The target is a response regulatory domain-containing protein from the FCB group.

Target sequence: MMGADNHTGGDERVIQAILAEDGVMAMKLGGVLLDQENLNLQVVSDGRSLLDRLNDAPNFFHAVIMNFDLPEIGGSECLTFIKRFHQRITVLVLSDSVEADRLEELEQLGVRKRHVMDRGKPVEEIVTWVGFYLGEMEG

Starting binder sequence: MSKKERASNFFRSLFDSYPAEELKEIFRGYPGLSPKKRKIAIEVIEEMIEKGFPDKKELIEILE

Predicted starting complex, target first:
């Protein structure tokens, strides 16, 4: 449902998102994201927890922000599942590598280059990138 | 949904997702919480203690 907006004034929409990250980075990103976006953000530490949350509430989450390289995430398996069973969710990927072979791997898993961010970037840059693509969802 | 409510939701999910020893490292390694966010985090911890979760008093001391 892109483009339609049933708001008629100063009301704000709240985006329901889930962040899959290690705890230190989750705190760094979440601490800033809560200030800059109309965002209700939940955190998980692993792929099983991520998929359980999406499956338990299949129409609740609008976005997933996922550290592809998190050891317990099973990133390829998670992306395959999300793209098959939760197709309307916007997936943004944080990656330790943005080299051509990694970008090709993510493209094969259904994640376009513009939805991949180098996890080594400053927190402010990552937050700006998240906000831009969550803003497209509102559009 | 209020800004305080969204912050409470974030902290609750964070506290639910990581074990207590990791949470201590998270907060010791991240000194940048504003006073308002620290207060909200402490309030969430207090709620969890009331609901019978493990004693998280040490986290409050780190956040204060």
């Amino acid at each position: 449902m892109m483009g339609a907006d049933n708001h008629t004034g100063g009301d704000e929409r709240v985006i329901q998102a889930i962040l899959a990250e290690d705890g230190v980075m989750a705190m760094k990103l979440g601490g800033v994201l809560l200030d800059q976006e109309n965002l209700n953000l939940q955190v998980v530490s692993d792929g099983r927890s991520l998929l359980d949350r999406l499956n338990d509430a299949p129409n609740f989450f609008h976005a997933v922000i996922m550290n592809f390289d998190l050891p317990e995430i099973g990133g390829s398996e998670c992306l395959t599942f999300i793209k098959r069973f939760h197709q309307r969710i916007t997936v943004l990927v944080l990656s330790d590598s943005v080299e051509a072979d990694r970008l090709e791997e993510l493209e094969q898993l259904g994640v376009r280059k513009r939805h991949v961010m180098d996890r080594g970037k400053p927190v402010e840059e990552i937050v700006t990138w998240v906000g831009f693509y969550l803003g497209e969802m509102e559009g | 949904m209020s800004k305080k409510e969204r912050a409470s939701n974030f902290f609750r999910s964070l506290f639910d997702s990581y074990p207590a020893e990791e949470l201590k490292e998270i907060f010791r390694g991240y000194p940048g919480l504003s006073p308002k966010k620290r207060k909200i985090a402490i309030e969430v911890i207090e709620e969890m203690i009331e609901k019978g979760f493990p004693d998280k008093k040490e986290l409050i001391e780190i956040l204060e």

All structures and binding effects described here are predicted by computation, not measured.

## Mutant 1: Y30L

Problem: Binder loop residue Y30 rests against target M27 and K28. Is Y30L predicted to bind more strongly than the starting design, our baseline?

Solution: No, much more weakly. Leucine reaches both residues, but binder L14 replaces F27 against target M27. The broad aromatic ring may organize this patch better.

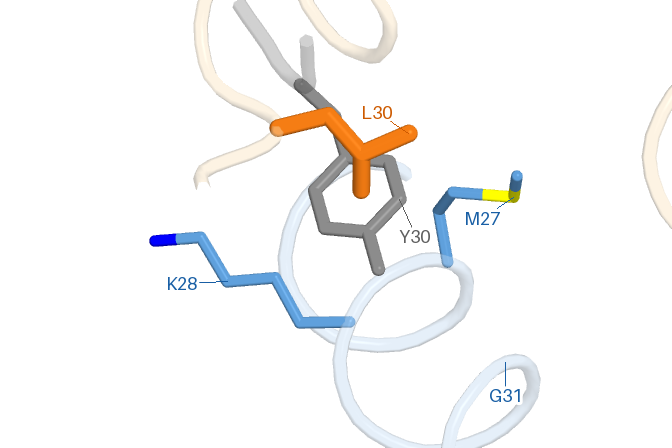
Y30L near target M27, K28 and G31, with the old side chain gray, the new orange and target residues blue. Throughout, dashed lines are the polar contacts of just the one model drawn; only those that persist from model to model count as bonds in the text.

## Mutant 2: R6E and L14A

Problem: In the binder's first helix, R6 hydrogen-bonds to target L39's backbone and touches N40, while L14 grazes A26, M27 and V43. Do these substitutions affect predicted binding?

Solution: They seem to: it weakens. E6 touches L39 without the hydrogen bond, and binder F11 leaves target M27. Charge reversal or lost hydrophobic bulk could be responsible.

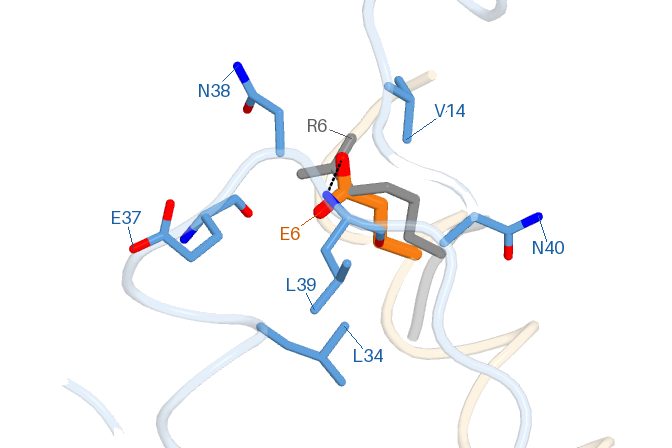
R6E near target L39 and N40.

## Mutant 3: F11V and Y30L

Problem: Binder F11 and Y30 both contact target M27, and Y30 also meets K28. Is this pair a predicted downgrade?

Solution: Yes, a large one. V11 has no stable contact, L30 keeps only M27, and binder K37 loses its bonds to target G31 and D35. Y30L alone is already costly, so F11V's share is unclear.

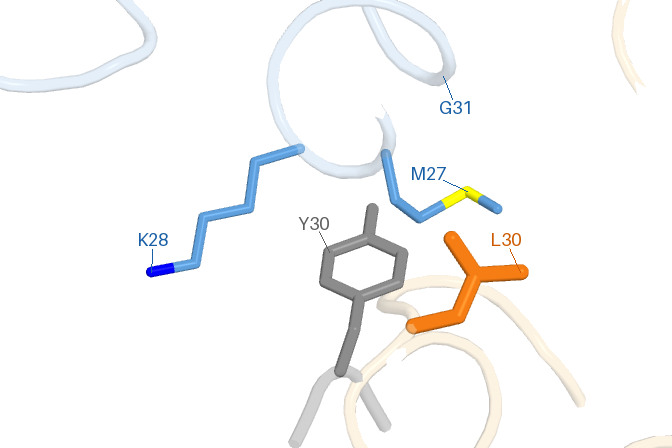
Y30L beside target M27, K28 and G31.

## Mutant 4: G29H

Problem: G29, in the binder's second helix, makes no lasting target contact. Is G29H a stronger binder in the model?

Solution: No, about equivalent, so the baseline stays. Histidine also makes no lasting contact, and there is apparently room for it.

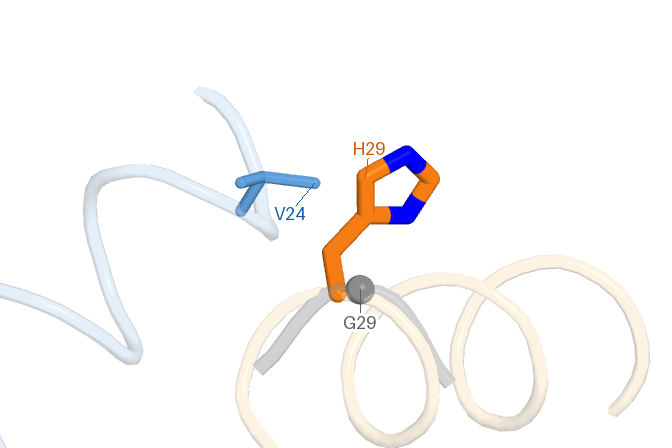
G29H near target V24.

## Mutant 5: Y18F

Problem: Binder loop residue Y18 hydrogen-bonds to target E21's backbone and lies against D22, G23, V43 and S45. Does Y18F affect predicted binding?

Solution: It seems to: binding improves, and this becomes the baseline. Phenylalanine gives up the hydrogen bond but keeps the other four contacts, and binder S13 settles against target V43. The hydroxyl's bond may not repay the cost of shedding water.

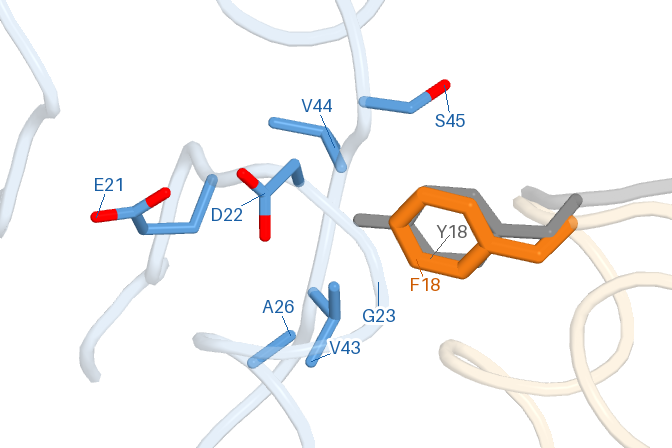
Y18F among target E21, D22, G23, V43 and S45.

## Mutant 6: A7V and N9A

Problem: In the binder's first helix, A7 touches target L34 and N9 hydrogen-bonds to target N40. Should we expect a downgrade from these substitutions?

Solution: Yes. V7 only brushes L34, A9 loses N40, and so does binder M1. The missing amide may matter, or valine may suit the helix poorly.

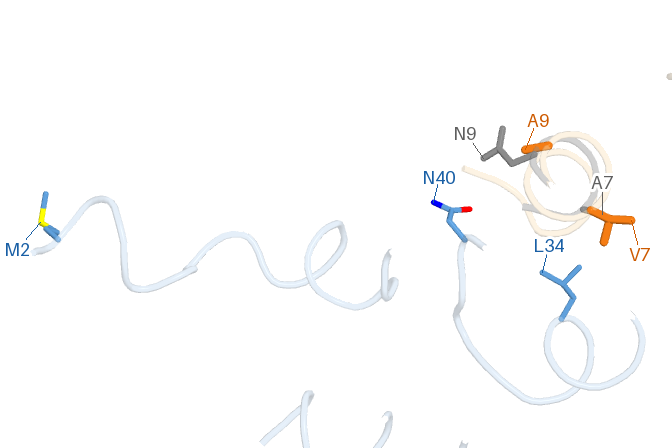
A7V and N9A near target L34 and N40.

## Mutant 7: F18L

Problem: Binder F18 covers target D22, G23, V43 and S45. Is F18L predicted to bind more strongly than the baseline?

Solution: No, far more weakly. Leucine just skims G23 and S45, and binder S17 loses its hydrogen bond to target V43. This surface seems to need a flat ring's reach as well as hydrophobicity.

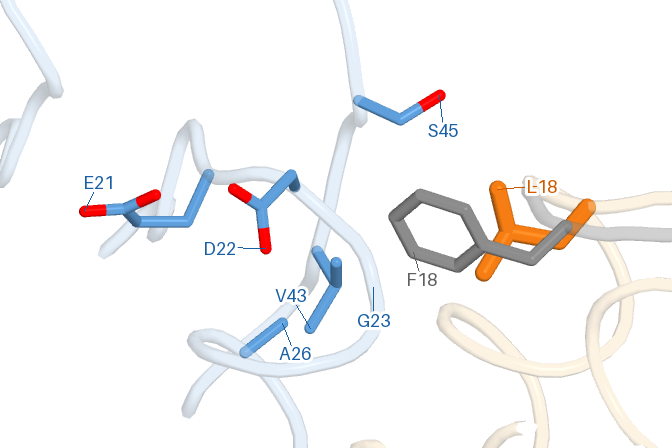
F18L near target D22, G23, V43 and S45.

## Mutant 8: I26L

Problem: I26, in the binder's second helix, sits against target G23, V24 and M27. Does I26L change the computed binding?

Solution: It seems to: binding weakens. Leucine touches the same three residues, so the contacts offer no explanation. Isoleucine's branching may simply fit better.

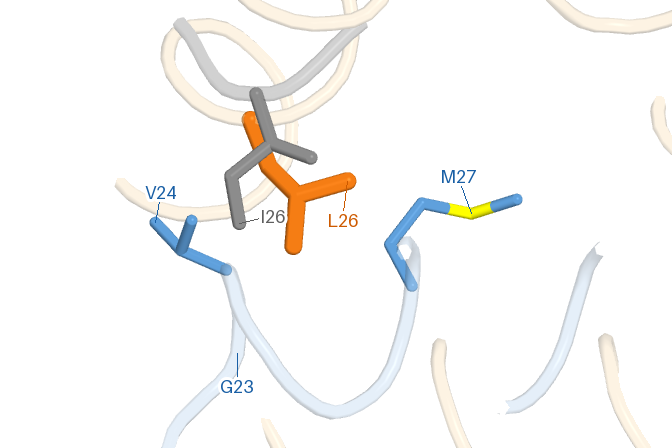
I26L against target G23, V24 and M27.

## Mutant 9: R6M

Problem: In the current baseline, binder R6 hydrogen-bonds to target E37's backbone and touches E37 and N40. Is R6M a predicted downgrade?

Solution: No, essentially a lateral move, and it is not kept. Methionine lies along target V14, N38, L39 and N40, while binder K3 bonds to the backbone of target L34 and E37. These gains may offset the lost arginine.

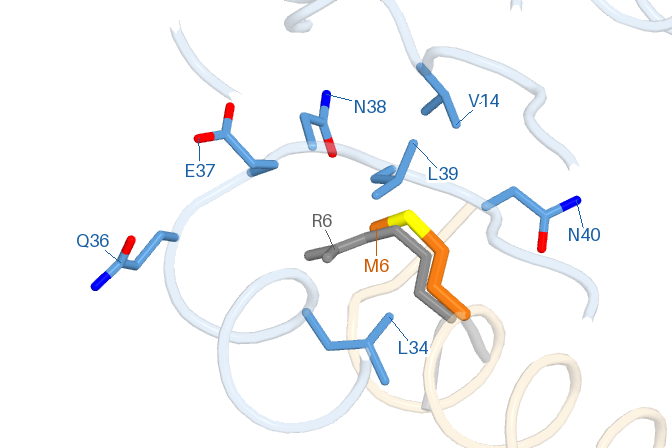
R6M near target V14, E37, N38, L39 and N40.

## Mutant 10: S17A and G32E

Problem: Binder S17, ending the first helix, hydrogen-bonds to target V43's backbone and, through its own backbone, to S45. Binder loop residue G32 has no steady contact. Is this double mutant predicted to bind more strongly?

Solution: Yes, and it becomes the baseline. A17 trades the V43 bond for nonpolar contact with target V44 and retains the S45 bond. E32 stays off the target but could influence its loop, so neither substitution can take sole credit.

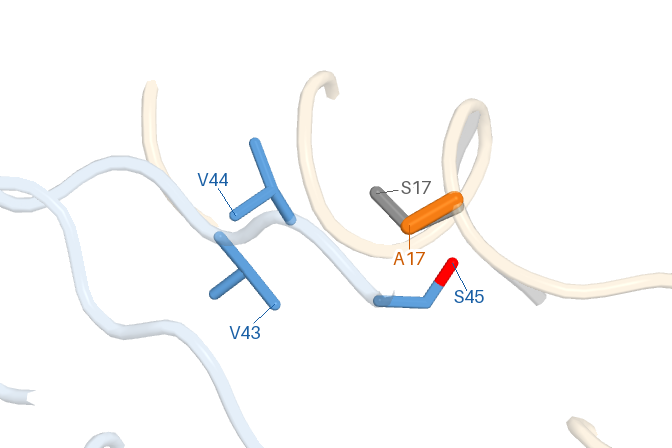
S17A beside target V43, V44 and S45.

## Mutant 11: F10E and I26A

Problem: Binder F10 nestles among target M27, G30, L34, L41 and V43, and binder I26 covers G23, V24 and M27. Do these substitutions affect predicted binding?

Solution: They seem to: it weakens drastically, and the binder can no longer be placed with confidence. Putting charge into a hydrophobic hollow while shrinking another nonpolar side chain probably undermines the core of the interface.

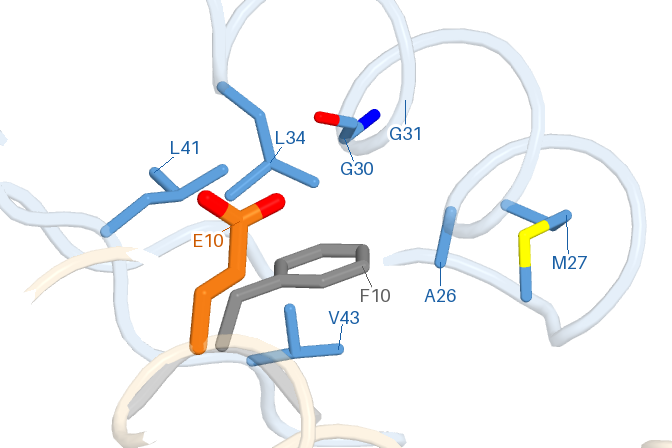
F10E with target M27, G30, L34, L41 and V43.

## Mutant 12: D55T and E64S

Problem: Binder loop residues D55 and E64 make no sustained target contact. Should this pair count as a downgrade in the model?

Solution: Yes, a severe one. Neither replacement engages the target, so contacts do not explain it. Removing two negative charges might disturb the binder's fold or electrostatics.

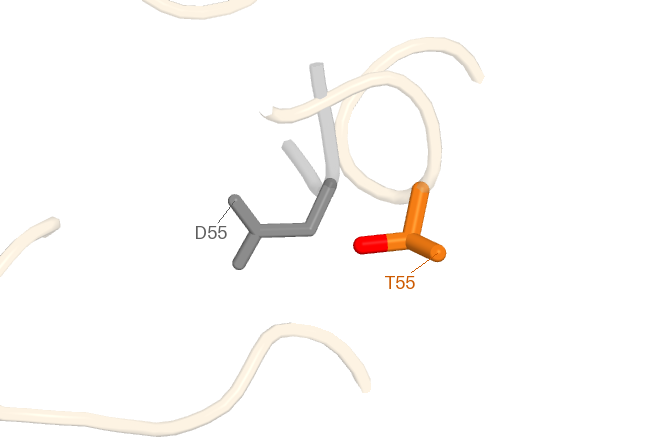
D55T, with no target residue close enough to draw.

## Mutant 13: E21G and P54L

Problem: Binder E21, in the second helix, and P54, in a loop, both lack stable target contacts. Is this mutant expected to bind more strongly?

Solution: No, much more weakly. Both positions stay off the target, yet binder R6 loses target Q36 and binder A7 loses L34. Adding a helical glycine and removing a proline could loosen the scaffold.

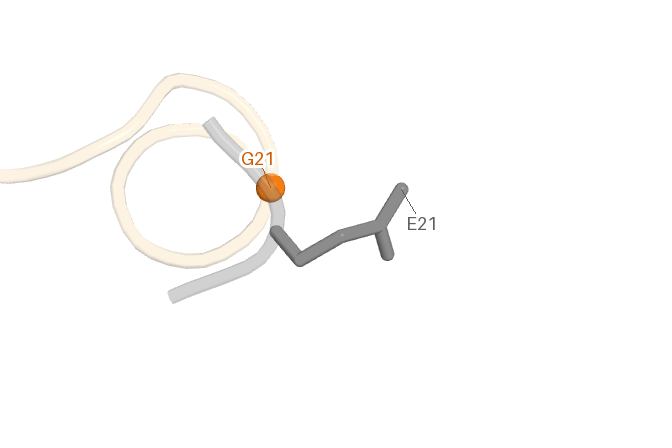
E21G, with no target residue near enough to show.

## Mutant 14: L14V

Problem: Binder L14 lightly touches target A26, M27 and V43. Does L14V affect modelled binding?

Solution: It seems to: binding weakens. Valine makes firmer contact with M27 and V43, but binder R6 and A7 lose target Q36 and L34, respectively. A shorter side chain may shift how the first helix sits.

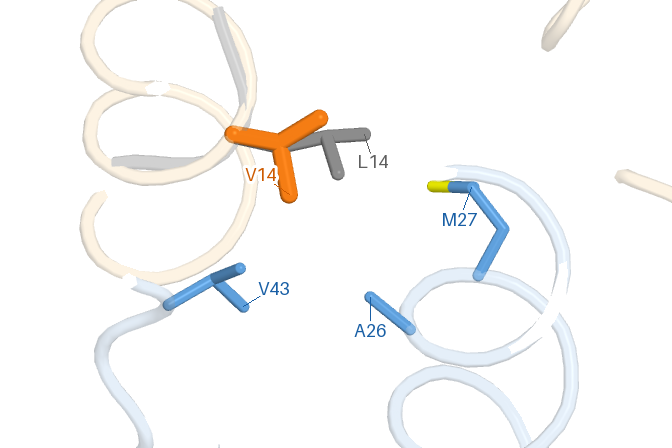
L14V near target A26, M27 and V43.

## Mutant 15: M1I and S13W

Problem: Binder M1 contacts target E12 and N40. Binder S13 touches target Q42 and V43 and hydrogen-bonds to V43's backbone. Is this pair a predicted downgrade?

Solution: Yes, a large one. I1 disengages, W13 keeps only Q42, and binder N9 loses its bond to target N40. Tryptophan may be too bulky beside this strand, though M1I could contribute.

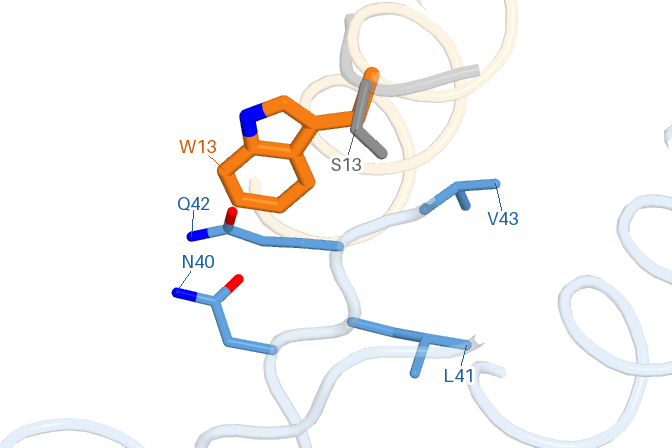
S13W beside target N40, L41, Q42 and V43.

## Mutant 16: I26R

Problem: Binder I26 contacts target G23, V24 and M27. Is I26R a stronger binder by prediction?

Solution: No, far weaker. Arginine retains only V24, and binder F10 loses target M27. A long, charged side chain probably suits this nonpolar patch poorly, and new contacts from binder L14, E22 and L23 do not compensate.

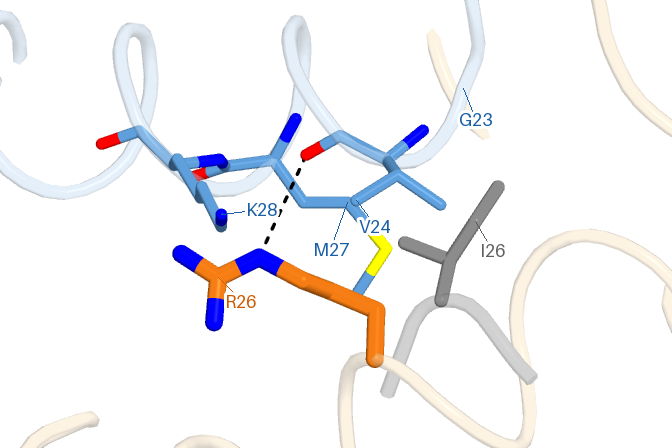
I26R near target G23, V24, M27 and K28.

## Mutant 17: F27A and K56R

Problem: F27, in the binder's second helix, leans on target M27, while binder loop residue K56 has no steady contact. Do these substitutions alter predicted binding?

Solution: They seem to: it weakens. Neither new residue holds the target, although binder L14 moves against target M27 and V43. The lost ring is the likelier cause, but it is not tested alone.

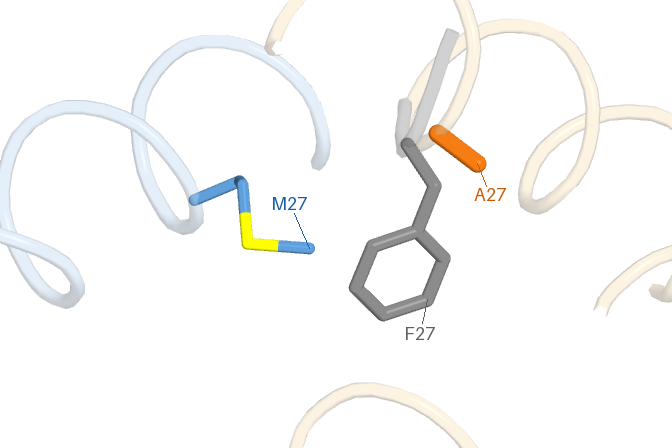
F27A near target M27.

## What the target wants

The best design is mutant 10, which carries S17A, Y18F and G32E and is predicted to bind better than the start.

Final binder sequence: MSKKERASNFFRSLFDAFPAEELKEIFRGYPELSPKKRKIAIEVIEEMIEKGFPDKKELIEILE

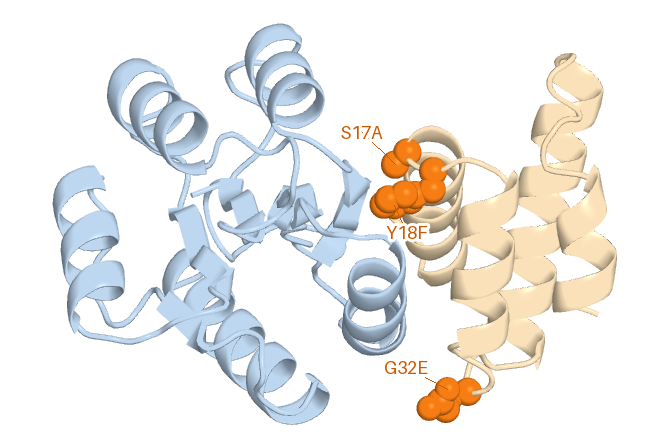
The final complex, with the target pale blue, the binder pale orange and changed side chains as orange spheres.

The predictions favor hydrophobic cover around target M27, supplied by binder F10, F11, I26, F27 and Y30, with F10 also reaching target L34, L41 and V43. In the binder, they prefer isoleucine at 26, tyrosine over leucine at 30, leucine over valine at 14, and phenylalanine over tyrosine or leucine at 18.

Along target residues V43 to S45, the favored design uses small side chains, S13 and A17, the latter tested only with G32E. Polar contacts complete the interface: binder N9 bonds to target N40, and binder K3 and K37 form salt bridges with target D35. Binder position 6 accepts arginine or methionine.

The predictions discourage charge in the hydrophobic patch, trimming its aromatic rings and, tentatively, bulk at binder position 13. Distance from the target is no guarantee of safety either, since both D55T with E64S and E21G with P54L bring large predicted losses.